# Fitting a nanobody to proteasome assembly chaperone 4

A surface rich in methionines, leucines and aromatic rings poses a problem of fit. Burying these groups is favorable, but a binder has to match their shape without stranding the polar groups among them. Such is the site here, on proteasome assembly chaperone 4 from Hymenoptera, and the binder is a 117-residue nanobody. All structures and binding changes below come from computer prediction rather than experiment.

The target: MDRTMAEPKNIDPELVTCSFKCHNILTIVGDIKISCQMIKMKDSYYIWVGDIVDSVMNDLSLALISDYEKVPISTKLMGSAIDSTSINMAARLATKLGKPVYISFNIKADKLSIPAIEKKLSQEISNSLALLEK

The starting nanobody: DVQLVESGGGVVQPGGSLRLSCVASGYSFPVLVFGWYRQAPGKEREKVAHIFLGGITSYADSAKGRFTISRDESKNTVYLQMNSLRPEDTAAYYCRALFVGPLRFYWGQGTLVTVSS

The two are predicted to dock like this:
Amino acid sequence: MDRTMAEPKNIDPELVTCSFKCHNILTIVGDIKISCQMIKMKDSYYIWVGDIVDSVMNDLSLALISDYEKVPISTKLMGSAIDSTSINMAARLATKLGKPVYISFNIKADKLSIPAIEKKLSQEISNSLALLEK
Amino acid sequence: DVQLVESGGGVVQPGGSLRLSCVASGYSFPVLVFGWYRQAPGKEREKVAHIFLGGITSYADSAKGRFTISRDESKNTVYLQMNSLRPEDTAAYYCRALFVGPLRFYWGQGTLVTVSS
Repeated sequence: MDRTMAEPKNIDPELVTCSFKCHNILTIVGDIKISCQMIKMKDSYYIWVGDIVDSVMNDLSLALISDYEKVPISTKLMGSAIDSTSINMAARLATKLGKPVYISFNIKADKLSIPAIEKKLSQEISNSLALLEK
Repeated sequence: DVQLVESGGGVVQPGGSLRLSCVASGYSFPVLVFGWYRQAPGKEREKVAHIFLGGITSYADSAKGRFTISRDESKNTVYLQMNSLRPEDTAAYYCRALFVGPLRFYWGQGTLVTVSS
């Protein structure tokens, strides 16, 4: 159970989550070089996809696992509602990993190329996280 | 209850500097994304900078090279260092946070920055 922090007044102000380790991947899909930053948190995963040299964050989606639904509940937290790439990636990965997944997808590519990029990245991410294994 | 409290605003001359701070409290999970936004009188609120838990940052074009966003996880605090300030930077500056868990962003009440001679 996490503690509520009203201010850094308290008996345990150093109980912070800043010790998360980042796993980074560099991959190529077609001619596009893609950087992935992944953070495994206690009860969720966070994944940023983009160009580390010219980093942006214009998109963020979350997929949650529910006991009552076969498919994850997904929502867009930042970005265009029309762009479904991060919603789809988050849902697919949450299903496979069994935990909530945050995904920020920031690749500039032709709209016809995006589904292939999404599919390959989802596989590489899940393989990388699966190596940290049960 | 979630609270975001900004501080560090004030009046400064063109070319000057200010450092804004925002302390997040009232929720026990870490802040996934902090952001700074600003709104000048009669204008829409606009992004200035974001910083993520893993250290990835993003800046609006108007802020690049002059403003630096940073965070201190031990204090659940985000900062905005604003250098080379111009009159057009005059605005109310707002902190925004997304905590791990909730499905929405939370906003602070804002701190006023005035750049004038």

Residues are numbered sequentially along each chain, with no antibody numbering scheme. Every swap is in the binder, and each round is compared with the parent, the best design so far.

## Around the three binding loops

S58, in the binder's CDR2 loop, rests against target V56. Does S58T make the binder stick better? No, predicted binding is far worse, and no reliable pose emerges. Threonine keeps the hydroxyl and adds only a methyl, so the old contact offers little explanation.

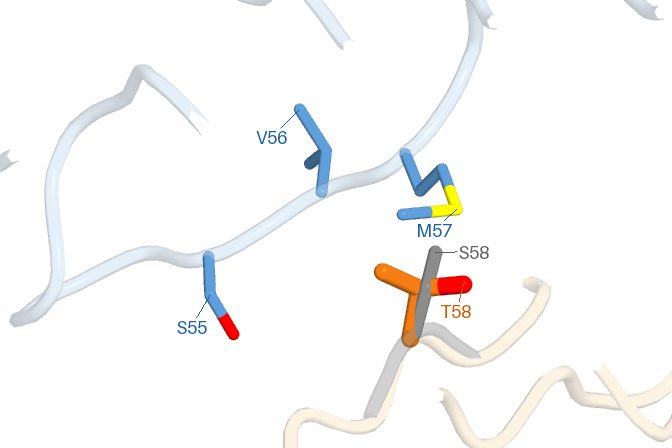
S58T overlaid on the parent's pose near target S55, V56 and M57, with the old side chain gray, the new one orange and target residues blue. Dashes in these pictures mark polar contacts in a single prediction; the description keeps to bonds found in a majority of the models.

In CDR1, L32 lies against target Y46 and Y102. In CDR3, the backbone of G101 hydrogen-bonds to that same Y102, which binder P102 only grazes. What does L32T/G101P/P102Y do to binding? It impairs it severely in the model, leaving no dependable pose. Lost hydrophobic bulk or a backbone constrained by the new proline could be responsible.

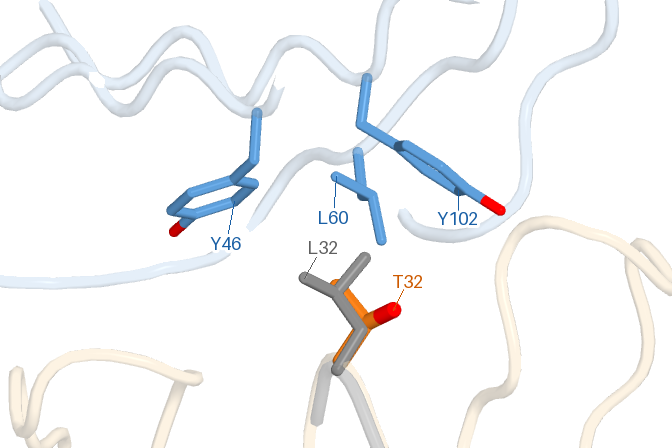
L32T overlaid on the parent's pose beside target Y46, L60 and Y102.

Binder S28 has no steady partner, F52 sits against target Y46, W48, M57 and S104, and F105 covers target M78. Does S28I/F52Y/F105L sacrifice binding strength? Yes, a great deal is predicted to go, and the binder cannot be placed with confidence. An added hydroxyl at 52 may be hard to accommodate, though the other swaps could matter as much.

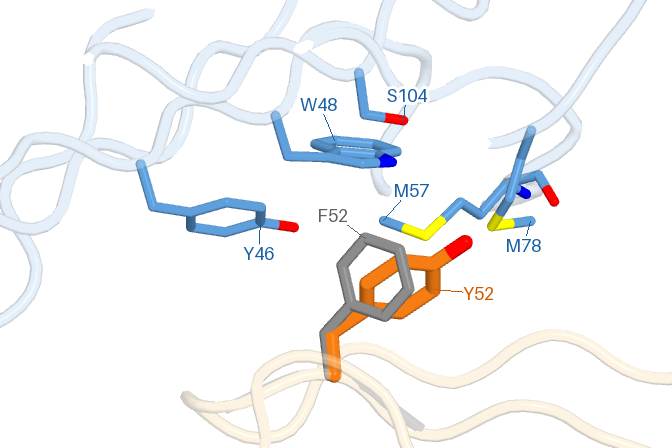
F52Y overlaid on the parent's pose among target Y46, W48, M57, M78 and S104.

Binder G54 brushes target Q37 and I39, I56 leans on target Q37 and W48, and F105 meets target M78. Is binding enhanced by G54W/I56V/F105L? No, it is expected to be greatly diminished, with no trustworthy pose. Tryptophan in place of glycine plausibly crowds CDR2, but two contacting side chains also shrink.

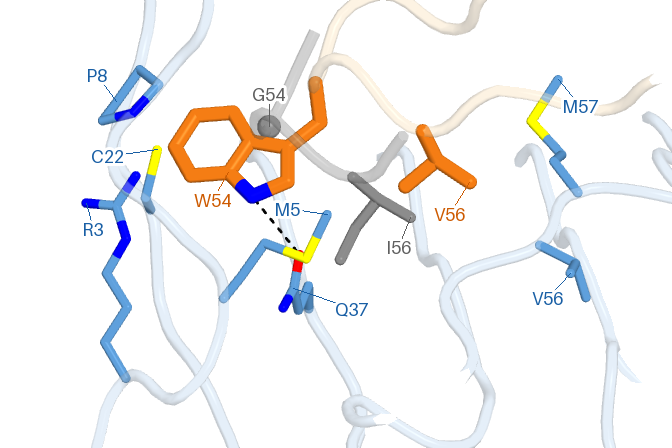
G54W and I56V, with target residues including Q37, V56 and M57.

## CDR3 and the neighboring loops

Binder F29 makes no lasting contact, P102 skims target Y102, and L103 sits on target L62. After F29S/P102S/L103V, does the binder hold on more or less avidly? More avidly, the prediction suggests, and all three swaps enter the parent. V103 now meets target L77, while S29 stays unengaged and S102 remains marginal. Removing proline may let CDR3 settle differently, but no swap can be credited alone.

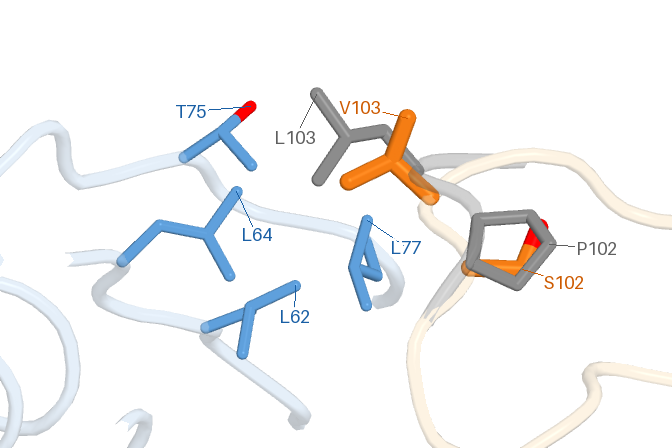
L103V and P102S near target L62, L64, T75 and L77.

Binder I51 has no regular target contact, L53 rests on target F20, and L98 lightly touches target L60 and L77. Is I51G/L53F/L98D worth it? Probably not: predicted binding falls steeply and the pose is unresolved. Aspartate brings a charge toward two leucines, and glycine at 51 may loosen the support for CDR2.

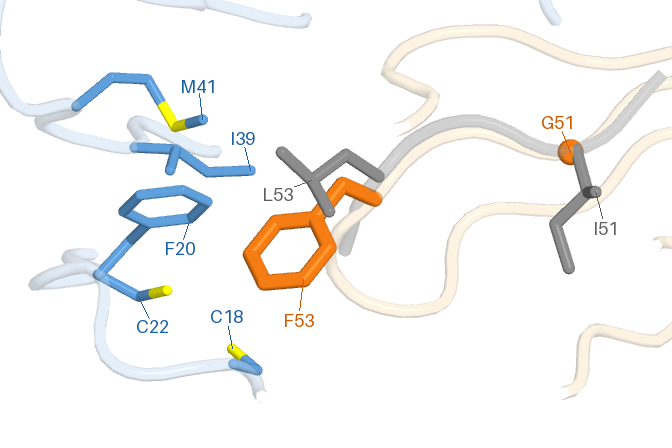
L53F and I51G with target C18, F20, C22, I39 and M41.

Three CDR3 residues make only glancing contact: R96 with target M78, L98 with target L60 and L77, and S102 with target Y102. Does R96S/L98N/S102Y help the binder stick? No, modelled binding is much worse, without a credible pose. A polar residue at 98 and tyrosine at 102 have each now appeared in two losing combinations, which makes them suspects without proving either harmful.

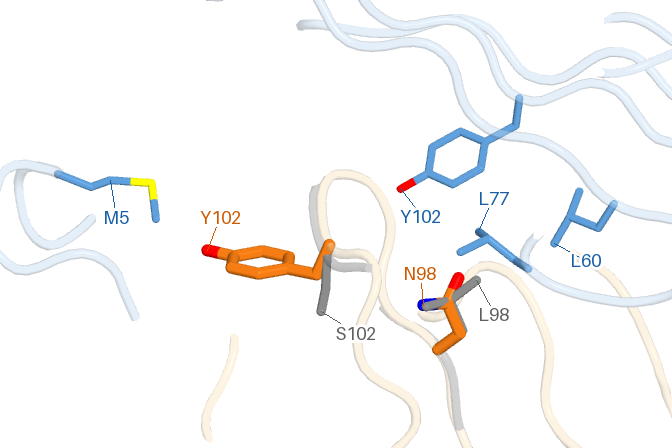
S102Y and L98N overlaid on the parent's pose near target L60, L77 and Y102.

## The target's aromatic patch

Binder L32 contacts target Y46 and Y102, and L53 contacts target F20. How does L32F/L53I affect binding? The model says it impairs it badly. F32 adds target M41 and L60 to its partners and I53 adds M41, but binder P30 loses target F20. The larger ring may wedge CDR1 out of place, in which case touching more residues has made for a poorer fit.

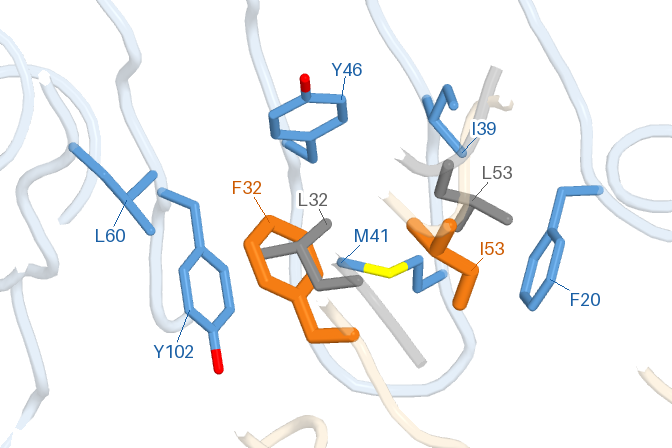
L32F and L53I among target F20, I39, M41, Y46, L60 and Y102.

In this parent, F52 lies against target Y46, W48 and M57, the G54 backbone hydrogen-bonds to target Q37, and V100 touches target M41. Does F52R/G54S/V100P cost strength? Yes, the predicted loss is large, and the binder adopts a different pose. R52 forms a salt bridge with target D51, both R52 and S54 hydrogen-bond to target D31, and the backbone of binder P100 bonds to target K33. These polar links apparently cannot replace the hydrophobic packing left behind.

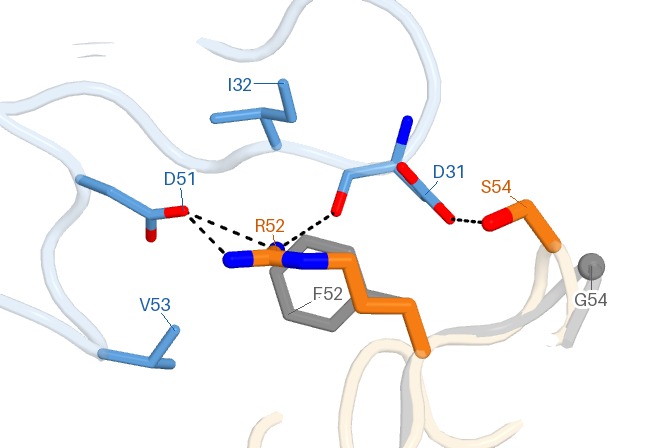
F52R and G54S with the old binder overlaid on the new pose, near target D31, I32, D51 and V53.

## The S55 loop and the leucine patch

Binder S58 now touches both V56 and M57 in a target loop. Is binding enhanced by S58T in this parent? No, computed binding is sharply diminished. The pose shifts: T58 adds target S55 and V103 picks up target L62, but binder T57 loses its backbone hydrogen bond to S55. In this arrangement, making room for a methyl seems to displace CDR2.

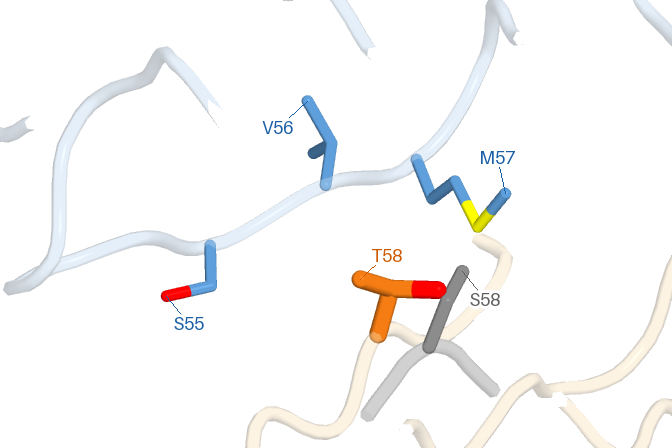
S58T beside target S55, V56 and M57.

Binder S102 just reaches target Y102, while V103 rests on target L77. Does S102G/V103P bind more or less avidly? Less avidly, according to the model. G102 gains a backbone hydrogen bond to target Y102 and binder H50 meets target M57, but P103 only skims target L62 and L77. The weaker packing on the leucines may outweigh those gains.

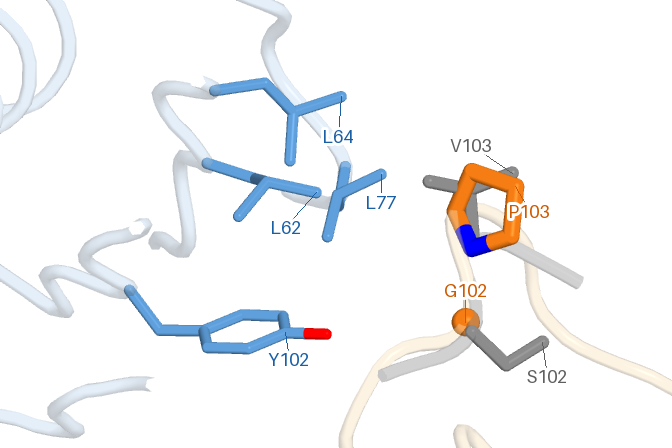
V103P and S102G near target L62, L64, L77 and Y102.

## CDR2 across Q37 and W48

Binder I56 sits on target W48. Is the larger side chain of I56W worth having? Probably not, as binding is predicted to drop a long way. W56 spreads over target Q37, I39, Y46, W48 and S55, but the pose moves. Binder P30 leaves target F20 and T57 loses its hydrogen bond to target S55, suggesting that the big ring fits only at its neighbors' expense.

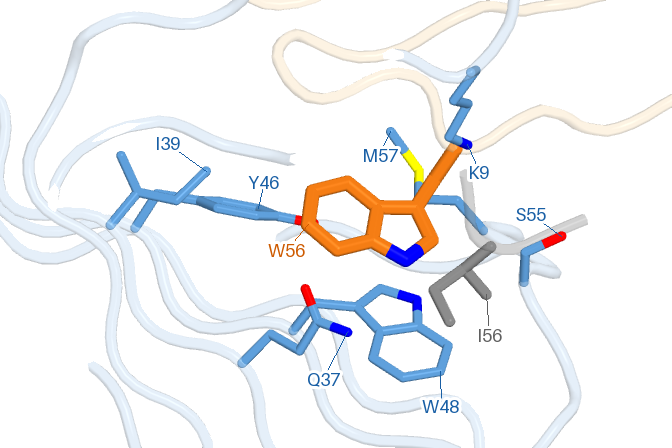
I56W among target Q37, I39, Y46, W48, S55 and M57.

Binder I51 has no steady partner, and G54 offers its backbone to target Q37. Does I51V/G54D make the binder stick better? No, the predicted result is far worse, with no convincing pose. The change at 51 is conservative, so suspicion falls on losing glycine, which can adopt backbone angles that other residues find costly.

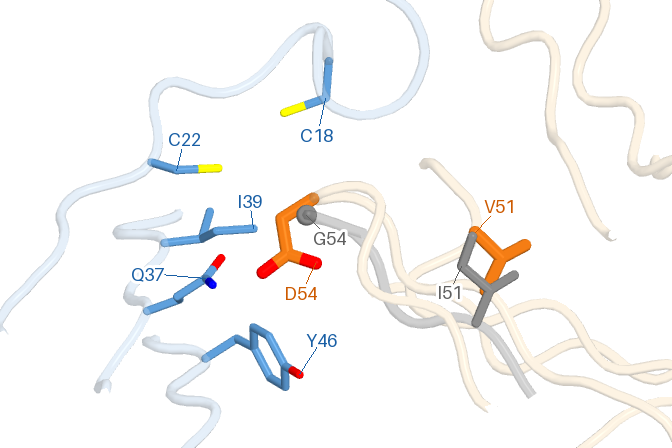
G54D and I51V near target Q37, I39 and Y46.

G54V/S58I alters that same Q37-bonded glycine along with the binder serine lying against target V56 and M57. What happens to binding? It is heavily impaired in the prediction, and no pose is well supported. Both swaps put branched bulk where there was little. Every variant replacing G54 has fared badly, although each carried other swaps too.

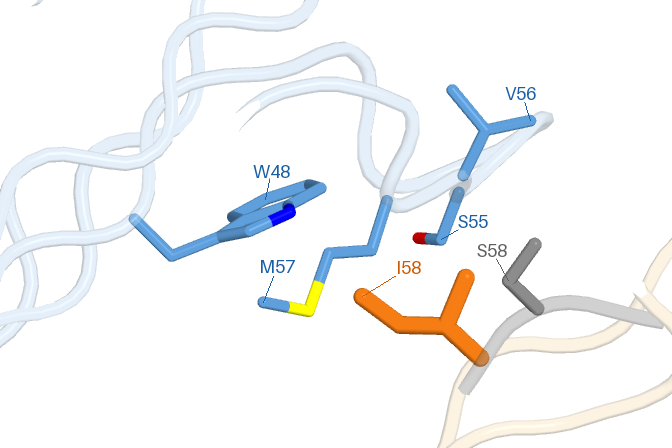
S58I beside target W48, S55, V56 and M57.

S58R changes only the binder serine next to target V56 and M57. Does it sacrifice strength? Yes, the expected loss is severe, and the model finds no firm placement. A long, charged side chain is probably a poor match for those two nonpolar neighbors.

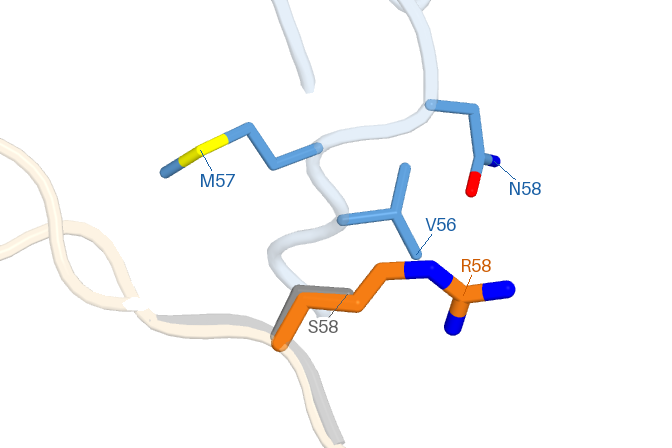
S58R overlaid on the parent's pose near target V56, M57 and N58.

## Around target Y46 and M57

Binder L32 contacts target Y46 and Y102, F99 grazes that Y102, and G101 hydrogen-bonds to it through the backbone. Is binding enhanced by L32I/F99Y/G101L? No, it is predicted to be essentially unaltered, so the parent stays. I32 keeps both tyrosines and, like binder L53, gains target M41. Y99 remains peripheral, while L101 keeps the hydrogen bond and reaches target P100. Preserving the existing contacts may be why these swaps are tolerated.

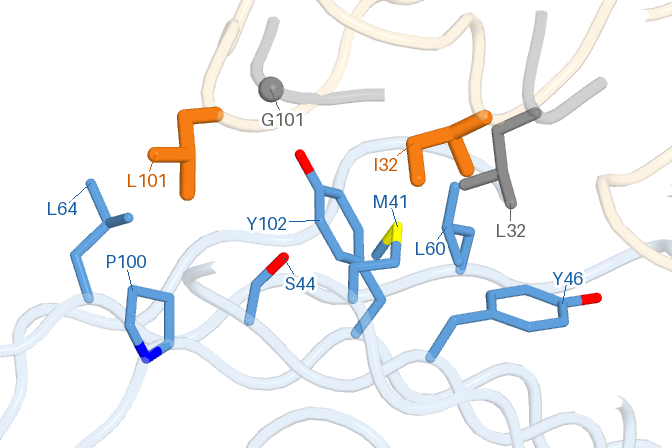
L32I and G101L with target M41, Y46, L60, P100 and Y102.

Binder P30 lies on target F20, and F52 on target Y46, W48 and M57. After P30V/F52A, is binding more or less avid? Much more avid, the model indicates, and both swaps join the parent. V30 keeps F20, while A52 retains only M57. Binder V33 gains target M78 and I56 gains target S55 and V56, although T57 loses its bond to S55 and S58 leaves V56. Removing the ring may let the surfaces nest more closely, but the swap at 30 could contribute as well.

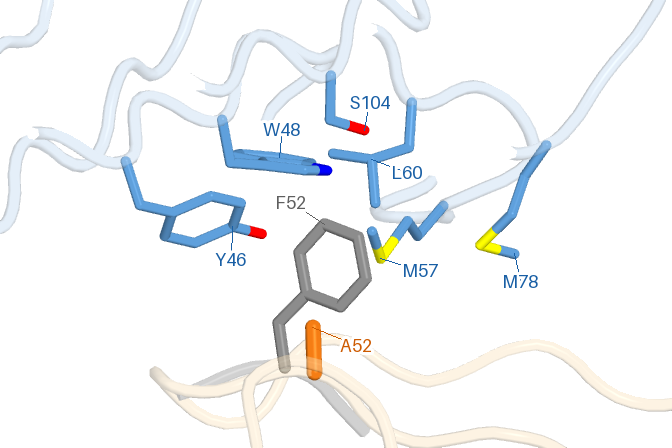
F52A among target Y46, W48, M57, L60, M78 and S104.

Binder S58 now hydrogen-bonds to the backbone of target M57. Is S58T worth it here? Probably, yes: a gain in binding is predicted, and the swap is kept. T58 preserves the hydrogen bond. Binder L32 gains target L60 and H50 gains M57, while I56 lets go of M57. This swap lost heavily in two earlier parents, so P30V/F52A seems to have created a setting with room for the methyl.

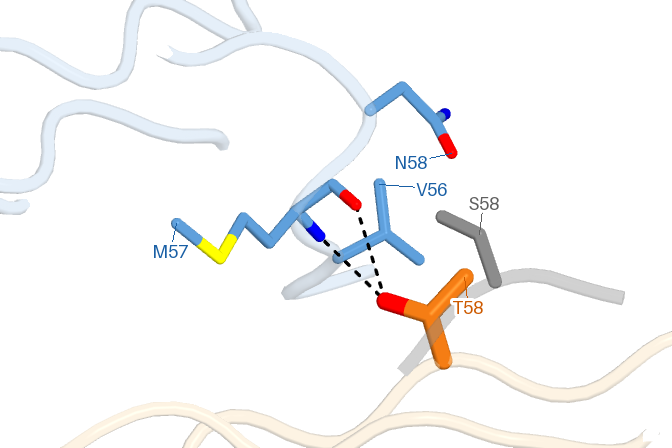
S58T near target V56, M57 and N58.

## What this target wants

The best design carries F29S/P30V/F52A/S58T/P102S/L103V. It has a confidently modelled interface and is predicted to bind far better than the starting nanobody.

Its sequence: DVQLVESGGGVVQPGGSLRLSCVASGYSSVVLVFGWYRQAPGKEREKVAHIALGGITTYADSAKGRFTISRDESKNTVYLQMNSLRPEDTAAYYCRALFVGSVRFYWGQGTLVTVSS

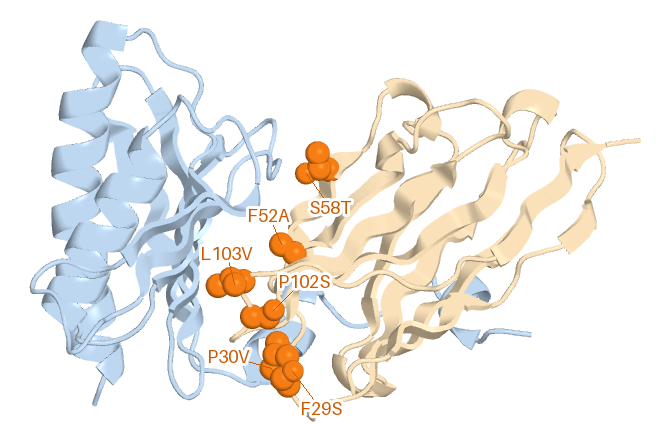
The final complex, with the target pale blue, the binder pale orange and side chains that differ from the start as orange spheres.

The predictions favor modest hydrophobic side chains over much of this surface. Binder V30 covers target F20, L32 meets Y46, L60 and Y102, and V33 meets M57 and M78. Binder L53 lies on target I39 and M41, I56 on W48, S55 and V56, and V100 on M41. Binder F105 adds a ring against target M78, and framework E73 touches target V16.

Target M57 is a focal point. The favored arrangement puts a small alanine at binder position 52 against it, with H50 and T58 hydrogen-bonding to its backbone. Two more hydrogen bonds come from the binder's backbone: G54 to target Q37, where glycine looks safest, and G101 to target Y102, which survives a change to leucine.

The predictions disfavor tryptophan at binder position 56 and arginine at 58. On the weaker evidence of combined swaps, they also discourage phenylalanine at 32, tyrosine or arginine at 52, polar residues at 98, tyrosine at 102 and proline at 103. Extra contacts that disturb the pose tend to cost predicted binding, and a swap that loses in one parent can deserve another try once its surroundings change.